Engineer: A glutamate on a helix of Arabidopsis ORC2, subunit 2 of the origin recognition complex, accepts hydrogen bonds from our nanobody's CDR2 and CDR3.

The target is: MEDIENIEEDEYGFSRNYFLAKELGGASKRSAHKLSDIHIVDEQELRETASTIEMKHSKEISELMSDYKTMYSKWVFELRCGFGLLMYGFGSKKALVEDFASASLTDYSVVVINGYLPSVNLKQVLLALAELLSELLKCKRKSSGSLSKGQETFPSRSMDDILSFLHGPQSGDKDCFICVVVHNIDGPALRDPESQQTLARLSSCSHIRLVASIDHVNAPLLWDKKMVHKQFNWLWHHVPTFAPYNVEGVFFPLVLAQGSTAQTAKTAAIVLQSLTPNGQNVFKILAEYQLSHPDEDGMPTDDLYSASRERFFVSSQVTLNSHLTEFKDHELVKTKRNSDGQECLNIPLTSDAIRQLLLDLNQ

The starting binder is: QVQLQESGGGLVQPGGSLRLSCAASGFTFSNYAMYWVRQAPEKGLEWVSTISTGGGSTYYKDSVKGRFTVSRDNAKNTLYLQMNSLKPEDAAQYYCARGEPGFYILTKAPSYMDVRGQGTQVTVSS

The two are predicted to dock like this:
């Protein structure tokens, strides 16, 4: 069995090629509890390195992509056998996985989940899957001559109820499945334990097959032994692409977005849109101050509190500190002390990026 | 205030071409898969095409495959449908629709499509 030849590499931390980007960062961390703790190497240096790789090896990269296309039939076979496919390697795997789905999964329903976004509504995903499964089983029952009551899902049902429905009726036909593609199963929308447990339960449904990608070296820490061996049943595929993360751009611990000031501002805007309106307004005050005071090291924290309180965006220092902690966790804001010992806050973006960010937030 | 505004329809002879546009506003366009749907007189809505959030994957109803091309420009918040080799059966009111946030259905017609605009009329005269 191919799973028996697994993967001593899993215990020793993946392919060495996958870790190349982390080594460029120069820092080693023992703790991997937060993805925000992953240090990013100088963005300019990484961008230049990525461009150089593309220029020097474009023919080799094209040959590599052609080789992956020859593997598509094997990947379909593995899905039919009941395995999940887990794609890892340097570079964005989004285009590769989408090409696989559009070229080789045309006879199946495919649901794509974008884990790189700030949030994903998993209940809506489960409802969509329940509708697809209900249609699939109606067609199969008619083909087999069997009749059963149709099941209808209601939007008010709990996620547990929907998952129970998905585990329910079986057709027995191994070719009867819905494929779920998860771009960045380790991404910010999905990395919490509840989402991972939901995905693992989904994966254990007989009519569901997962194809997922990961980019973070610590992604396997999301799963316990039951999830890996009894639910996800991953086959690991090393598929370096060297492609830029143009669409995934929200999270760049290992790879620069190809881009411009507009790309950087759009990444920050996506994160800010996940915050409360008051949090967004506090950030706007800081951004506007920084634009009007380009010669300063940032805005004093006391001044931000006074301005935010005056506009009723915060009621206390504790509330402000909660927002600031969230900004720092997302690396939207940095702190330092000025020559007078005052704590100052700084958005680590260029003035042009901050202007673009404010335009995006005001829409 | 999610808005979708379709344009580019008109009268064309069989075998002709049209390019439809859909201007989106009021939401983060790049986070949504987008769809083209159409409605002929006295008929229901018919799914035509799907495009992924980044534009890298496209899917078409069999009857338009090879003739229609869907594309998007996320910087301009605009969805396009290039229609070539038009047939009388393609005559319909065309609408764009967005999918659900954060996920989409790639290879089957979706069960949920958020249609908001007035559409744009495509007429194919014999």
């Amino acid at each position: 069995m191919e799973d028996i030849e697994n993967i001593e590499e899993d215990e020793y931390g993946f392919s060495r090629n996958y870790f190349l980007a982390k080594e460029l960062g120069g820092a080693s961390k023992r703790s991997a509890h937060k993805l925000s703790d992953i240090h990013i190497v100088d963005e300019q240096e990484l961008r230049e390195t990525a461009s150089t790789i593309e220029m020097k090896h474009s023919k080799e990269i094209s040959e590599l992509m052609s080789d992956y296309k020859t593997m598509y039939s094997k990947w379909v076979f593995e899905l039919r056998c009941g395995f999940g496919l887990l794609m890892y390697g340097f570079g964005s795997k989004k285009a590769l996985v989408e090409d696989f789905a559009s070229a080789s999964l045309t006879d199946y329903s495919v649901v794509v989940i974008n884990g790189y976004l700030p949030s994903v509504n998993l209940k809506q995903v489960l409802l969509a899957l329940a509708e697809l499964l209900s249609e699939l089983l109606k067609c199969k029952r008619k083909s087999s001559g069997s009749l059963s009551k149709g099941q209808e899902t209601f939007p008010s049902r709990s996620m547990d109820d929907i998952l129970s429905f998905l585990h329910g009726p079986q057709s027995g036909d191994k070719d009867c499945f819905i494929c779920v593609v998860v771009h960045n199963i380790d991404g910010p929308a999905l990395r919490d334990p509840e989402s991972q447990q939901t995905l693992a339960r989904l994966s254990s449904c007989s009519h569901i097959r997962l194809v997922a990608s990961i980019d973070h070296v610590n992604a396997p820490l999301l799963w316990d032994k039951k999830m890996v061996h009894k639910q996800f049943n991953w086959l690991w595929h090393h598929v370096p692409t060297f492609a830029p993360y143009n669409v995934e751009g929200v999270f760049f611990p290992l790879v620069l977005a190809q881009g411009s000031t507009a790309q950087t501002a759009k990444t920050a805007a996506i994160v800010l849109q996940s915050l409360t309106p008051n949090g967004q307004n506090v950030f706007k005050i800081l951004a506007e101050y920084q634009l009007s005071h380009p010669d300063e090291d940032g805005m004093p924290t006391d001044d931000l509190y006074s301005a935010s309180r005056e506009r009723f965006f915060v009621s206390s220092q504790v509330t402000l500190n909660s927002h600031l902690t969230e900004f720092k966790d997302h690396e939207l804001v940095k702190t330092k002390r000025n020559s007078d010992g005052q704590e100052c806050l700084n958005i680590p973006l260029t003035s042009d990026a901050i202007r673009q960010l404010l335009l995006d937030l005001n829409q | 205030q999610v808005q979708l505004q379709e344009s580019g329809g008109g009268l064309v002879q069989p075998g002709g071409s049209l390019r439809l546009s859909c201007a989106a506003s009021g939401f983060t366009f790049s986070n949504y898969a987008m769809y083209w749907v159409r409605q002929a007189p006295e008929k229901g809505l018919e799914w035509v095409s799907t495009i992924s959030t980044g534009g890298g994957s496209t899917y078409y109803k069999d009857s338009v495959k090879g003739r229609f091309t869907v594309s998007r420009d996320n910087a301009k918040n605009t969805l396009y449908l290039q229609m070539n080799s038009l047939k009388p059966e393609d005559a319909a009111q065309y609408y764009c629709a967005r999918g659900e946030p954060g996920f989409y259905i790639l290879t089957k017609a979706p069960s949920y499509m958020d249609v908001r605009g007035q559409g744009t009329q495509v007429t194919v005269s014999s």

Analyst: That is target Glu98, numbering each chain sequentially. Nearby, the binder's CDR3 pairs backbone to backbone with target strand residues Val110, Val112 and Asn114. Every structure and effect on binding here comes from computation, not measurement.

Engineer: What if binder asparagine 31 goes to tyrosine and serine 57 to threonine? Asn31 grazes target Leu117, and Ser57 hydrogen-bonds to target Glu98.

Analyst: That is predicted to weaken binding slightly. Tyr31 meets target Val247, Phe251 and Ile270, and Thr57 meets target Ser102, but CDR3 loses hydrogen bonds to target Tyr108 and Glu131, perhaps outweighing those gains.

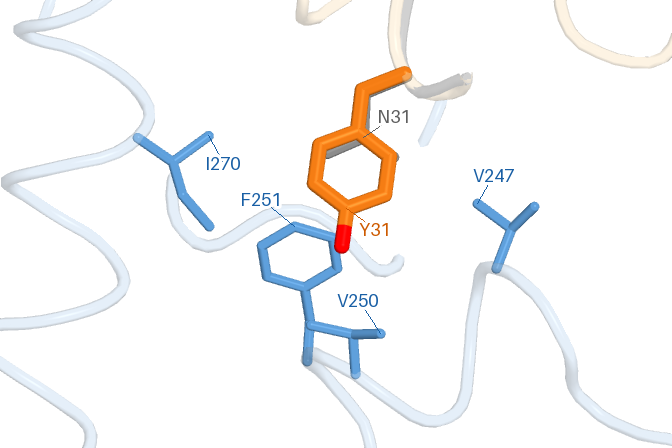
Asparagine 31 to tyrosine, old side chain gray and new orange, with target Val247, Phe251 and Ile270 in blue. Each close-up shows one of several predicted models, with close polar atoms joined by dashes; the text follows the consensus of the predictions, so the two can differ.

Engineer: And asparagine 31 to leucine with serine 57 to valine?

Analyst: Predicted binding is essentially unchanged. Leu31 rests on target Phe251 and Val57 on target Glu98, so packing may offset the lost hydrogen bond. The start remains the parent sequence.

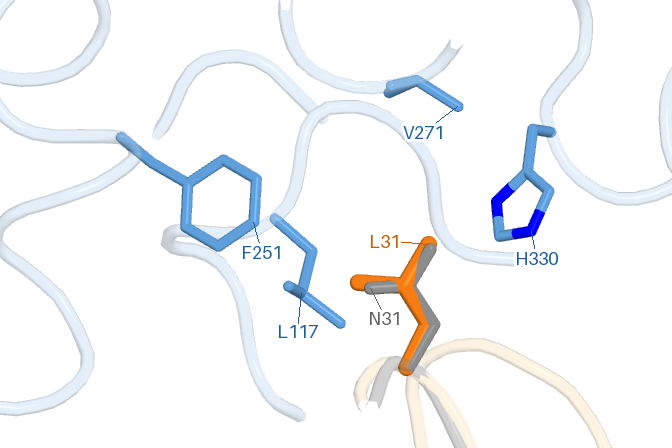
Asparagine 31 to leucine, with target Leu117 and Phe251.

Engineer: How about alanine 33 to valine and serine 111 to arginine? Ala33 has no stable contact, while Ser111 hydrogen-bonds to target Glu131.

Analyst: This candidate is predicted to bind more weakly. Arg111 forms a salt bridge with Glu131, Val33 gains nothing, and binder Thr107 loses its hydrogen bond to target Val110. The added bulk may disturb CDR3.

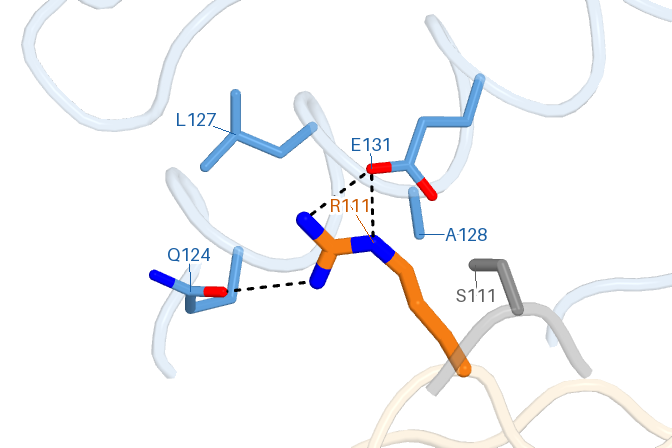
Serine 111 to arginine, with target Ala128 and Glu131.

Engineer: Suppose serine 57 to threonine comes with tyrosine 112 to tryptophan. Tyr112 has no lasting target contact.

Analyst: The pair is predicted to strengthen binding and enters the parent sequence. Trp112 reaches target Ala128, while Thr57 only brushes target Glu98 and Ser102. The larger ring covering the helix plausibly helps, though neither mutation appears alone.

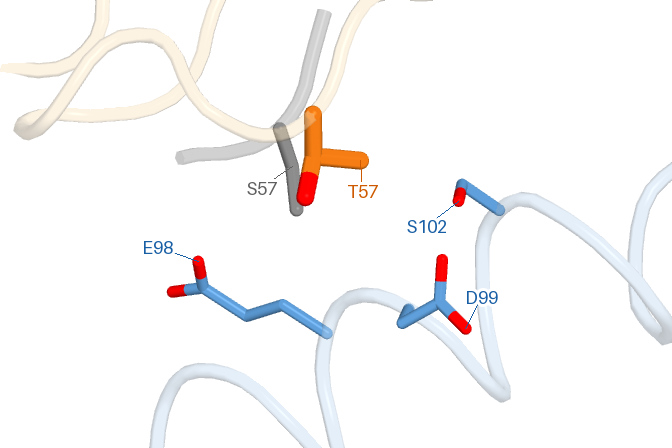
Serine 57 to threonine, with target Glu98 and Ser102.

Engineer: From there, what about asparagine 31 to tyrosine with serine 111 to arginine? Asn31 now lies against target Phe251, and Ser111 still bonds to target Glu131.

Analyst: Slightly weaker binding is predicted. Tyr31 keeps the Phe251 contact and Arg111 bridges to Glu131, but Arg111 also touches target Ala128, which binder Trp112 leaves. They may compete for space.

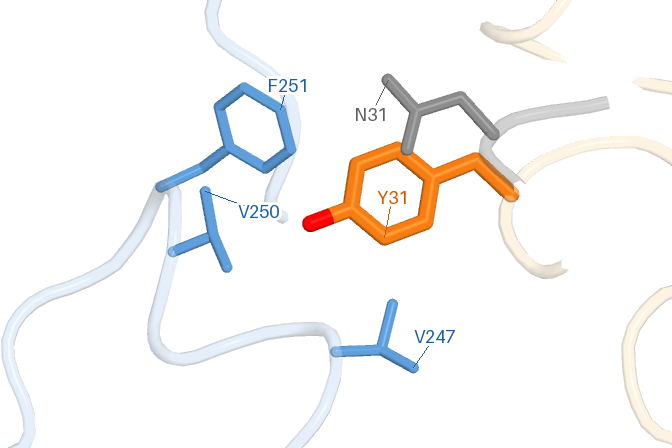
Asparagine 31 to tyrosine, with target Val247, Val250 and Phe251.

Engineer: Take asparagine 31 to leucine, serine 52 to arginine and threonine 57 to valine. Ser52 has no regular target partner.

Analyst: That is predicted to weaken binding greatly. No reliable bound arrangement emerges, so contacts cannot explain it. Possibly arginine is too large for position 52.

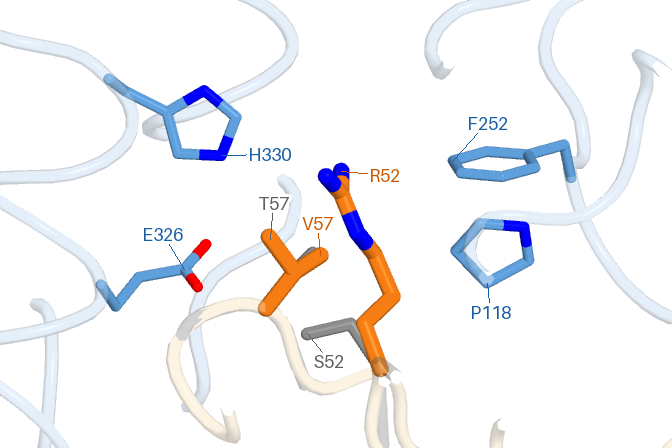
Threonine 57 to valine and serine 52 to arginine, with target Pro118, Phe252, Glu326 and His330.

Engineer: What about serine 30 to aspartate, again with asparagine 31 to leucine and threonine 57 to valine? Ser30 makes no consistent contact.

Analyst: This candidate is predicted to bind more tightly and becomes the parent sequence. Asp30 forms a salt bridge with target Lys266, Leu31 nestles against target Phe251 and Ile270, and Val57 against target Glu98 and Ser102. Leucine plausibly suits that hydrophobic patch, though the contributions are not separated. The comparison also implicates Arg52 in the previous result.

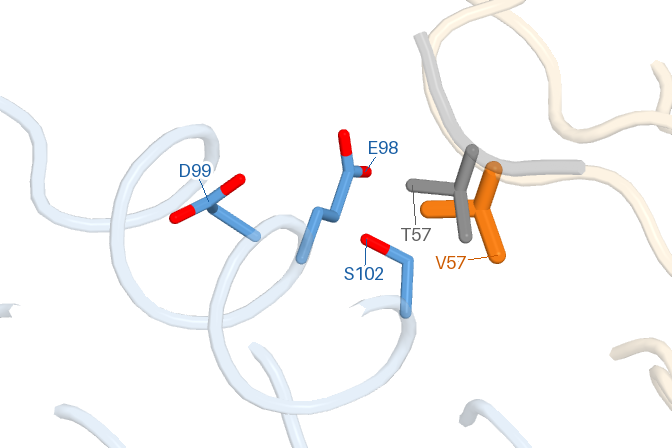
Threonine 57 to valine, with target Glu98 and Ser102.

Engineer: Consider aspartate 30 to serine, valine 57 to isoleucine and lysine 108 to arginine. Lys108 touches target Leu132 and pairs with target Glu135.

Analyst: Together they are predicted to weaken binding slightly. Arg108 adds a salt bridge to target Glu131, and Ile57 keeps valine's partners. However, the bridge to target Lys266 disappears and binder Trp112 leaves target Ala128, which may cost more.

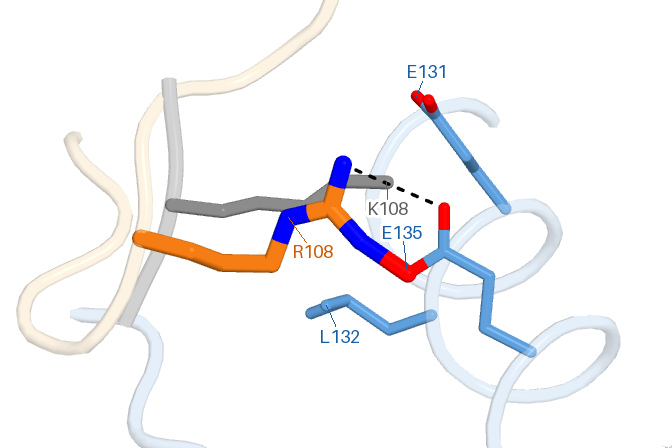
Lysine 108 to arginine, with target Glu131, Leu132 and Glu135.

Engineer: And aspartate 30 to serine with valine 115 to tyrosine? Val115 has no steady partner on the target.

Analyst: Predicted binding stays about level. Neither new residue engages the target, suggesting that the bridge to target Lys266 matters little. The parent sequence stands.

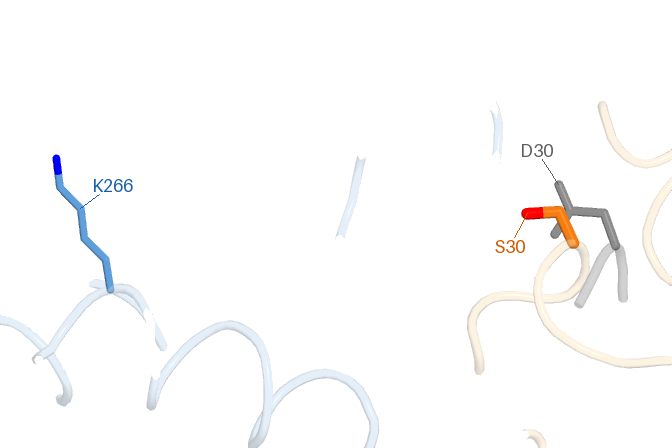
Aspartate 30 to serine, with target Lys266.

Engineer: What of threonine 53 to aspartate, glycine 54 to serine and leucine 106 to methionine? Thr53 skims target Lys94, Gly54 has no stable contact, and Leu106 lies on target Val110 and Val112.

Analyst: These mutations are predicted to strengthen binding, and all carry forward. Asp53 forms a salt bridge with Lys94 and a hydrogen bond with target Tyr116, although it approaches the like-charged target Glu98, which Ser54 grazes. Met106 keeps the backbone bond and packing with Val110 and reaches target Ala101 and Ser102. Both charge pairing and methionine's flexible reach could contribute.

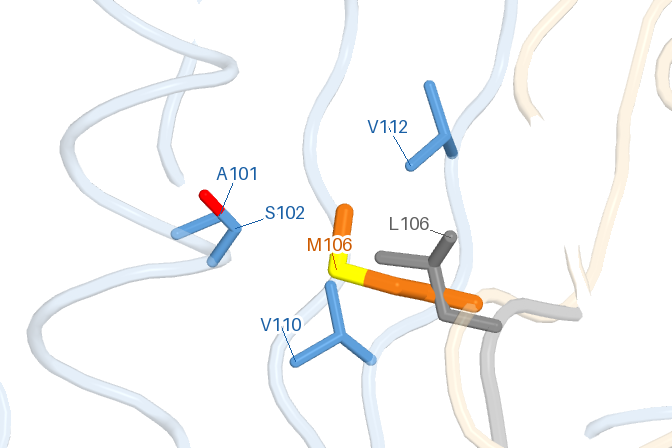
Leucine 106 to methionine, with target Ala101, Ser102, Val110 and Val112.

Engineer: Then aspartate 30 to serine, aspartate 53 to glutamate and serine 54 to glycine? In this parent sequence, Asp30 has no lasting contact.

Analyst: Little change in binding is predicted. Glu53 exchanges target Lys94 and Tyr116 for a hydrogen bond to target Asn114, while Ser30 and Gly54 stay unengaged. Binder Leu31 leaves target Phe251, but binder Thr107 bonds to target Val110. The exchanges may balance, and none is kept.

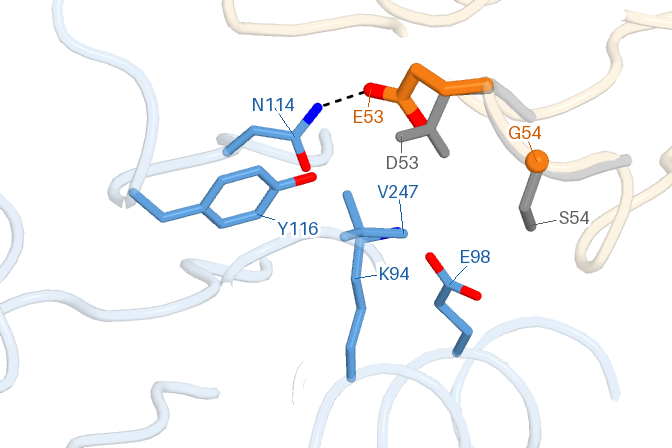
Aspartate 53 to glutamate and serine 54 to glycine, with target Lys94, Glu98, Asn114 and Tyr116.

Engineer: What does glycine 102 to glutamine do? Its backbone pairs with target Asn114.

Analyst: The candidate is predicted to bind more weakly. Gln102 keeps that bond and reaches target Leu117 and Val120. Despite gains at binder Thr28 and Ser54, binder Leu31, Asp53 and Phe103 lose target Phe251, Tyr116 and Ala128, respectively. A side chain here may shift the whole binder.

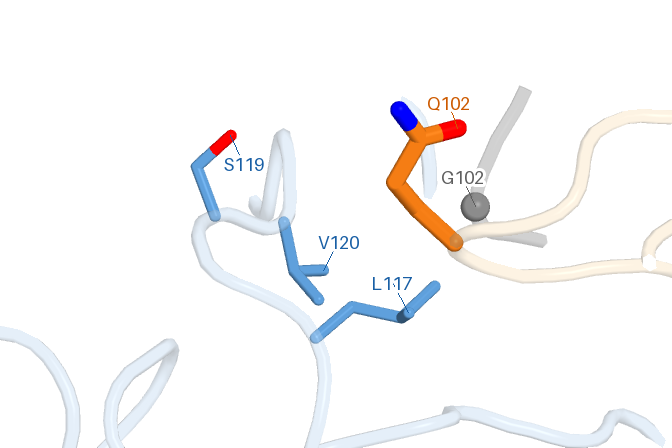
Glycine 102 to glutamine, with target Leu117, Ser119 and Val120.

Engineer: And serine 54 to glycine alone, given serine's light touch on target Glu98?

Analyst: Predicted binding hardly moves, and the parent sequence stays. Gly54 makes no steady contact. Binder Leu31, Asp53 and Phe103 lose the same contacts as with Gln102, so those losses alone do not explain the glutamine result.

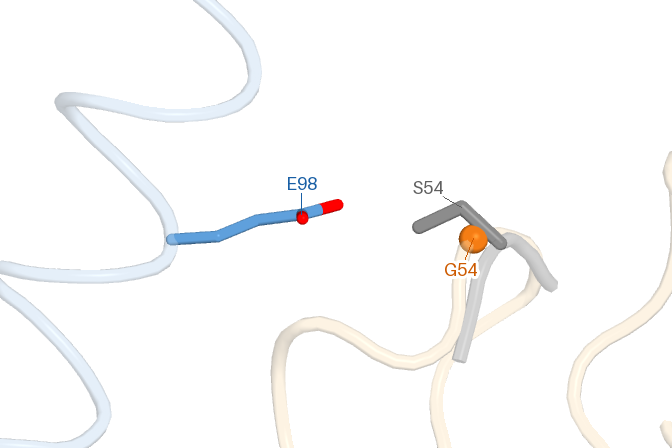
Serine 54 to glycine, with target Glu98.

Engineer: What about changing the unengaged aspartate 30 to serine by itself?

Analyst: It is predicted to bind about as tightly. Ser30 is equally unengaged, which likely explains it. Binder Thr28 gains a hydrogen bond to target Gln273, while binder Asp53 loses its bond to target Tyr116.

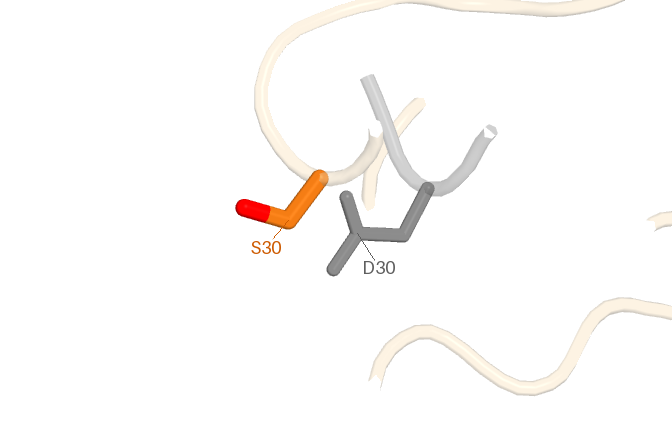
Aspartate 30 to serine, with no target residue close enough to draw.

Engineer: Which candidate is best overall?

Analyst: The one carrying Asp30, Leu31, Asp53, Ser54, Val57, Met106 and Trp112. It is predicted to bind far more tightly than the start, with a confidently modelled interface.

Its sequence is: QVQLQESGGGLVQPGGSLRLSCAASGFTFDLYAMYWVRQAPEKGLEWVSTISDSGGVTYYKDSVKGRFTVSRDNAKNTLYLQMNSLKPEDAAQYYCARGEPGFYIMTKAPSWMDVRGQGTQVTVSS

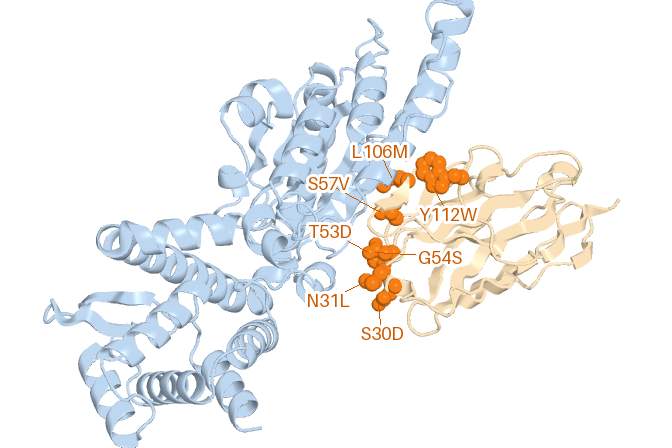
The final complex, target pale blue and binder pale orange, with side chains that differ from the start as orange spheres.

Engineer: So what does this target want?

Analyst: The predictions favor a CDR3 whose Gly102, Tyr104 and Met106 pair with the target strand's backbone. Hydrophobic binder residues Phe103, Ile105 and Trp112 cover the helix around target Ala128, while binder Lys108 and Ser111 offer polar partners to target Glu135 and Glu131.

Outside CDR3, they favor a combination of modest hydrophobic side chains at binder positions 31 and 57 with an acidic one at 53, while 30 and 54 tolerate the small alternatives tried. They disfavor glutamine at 102 and, on evidence from combined mutations only, arginine at 52 or 111 and, mildly, tyrosine at 31.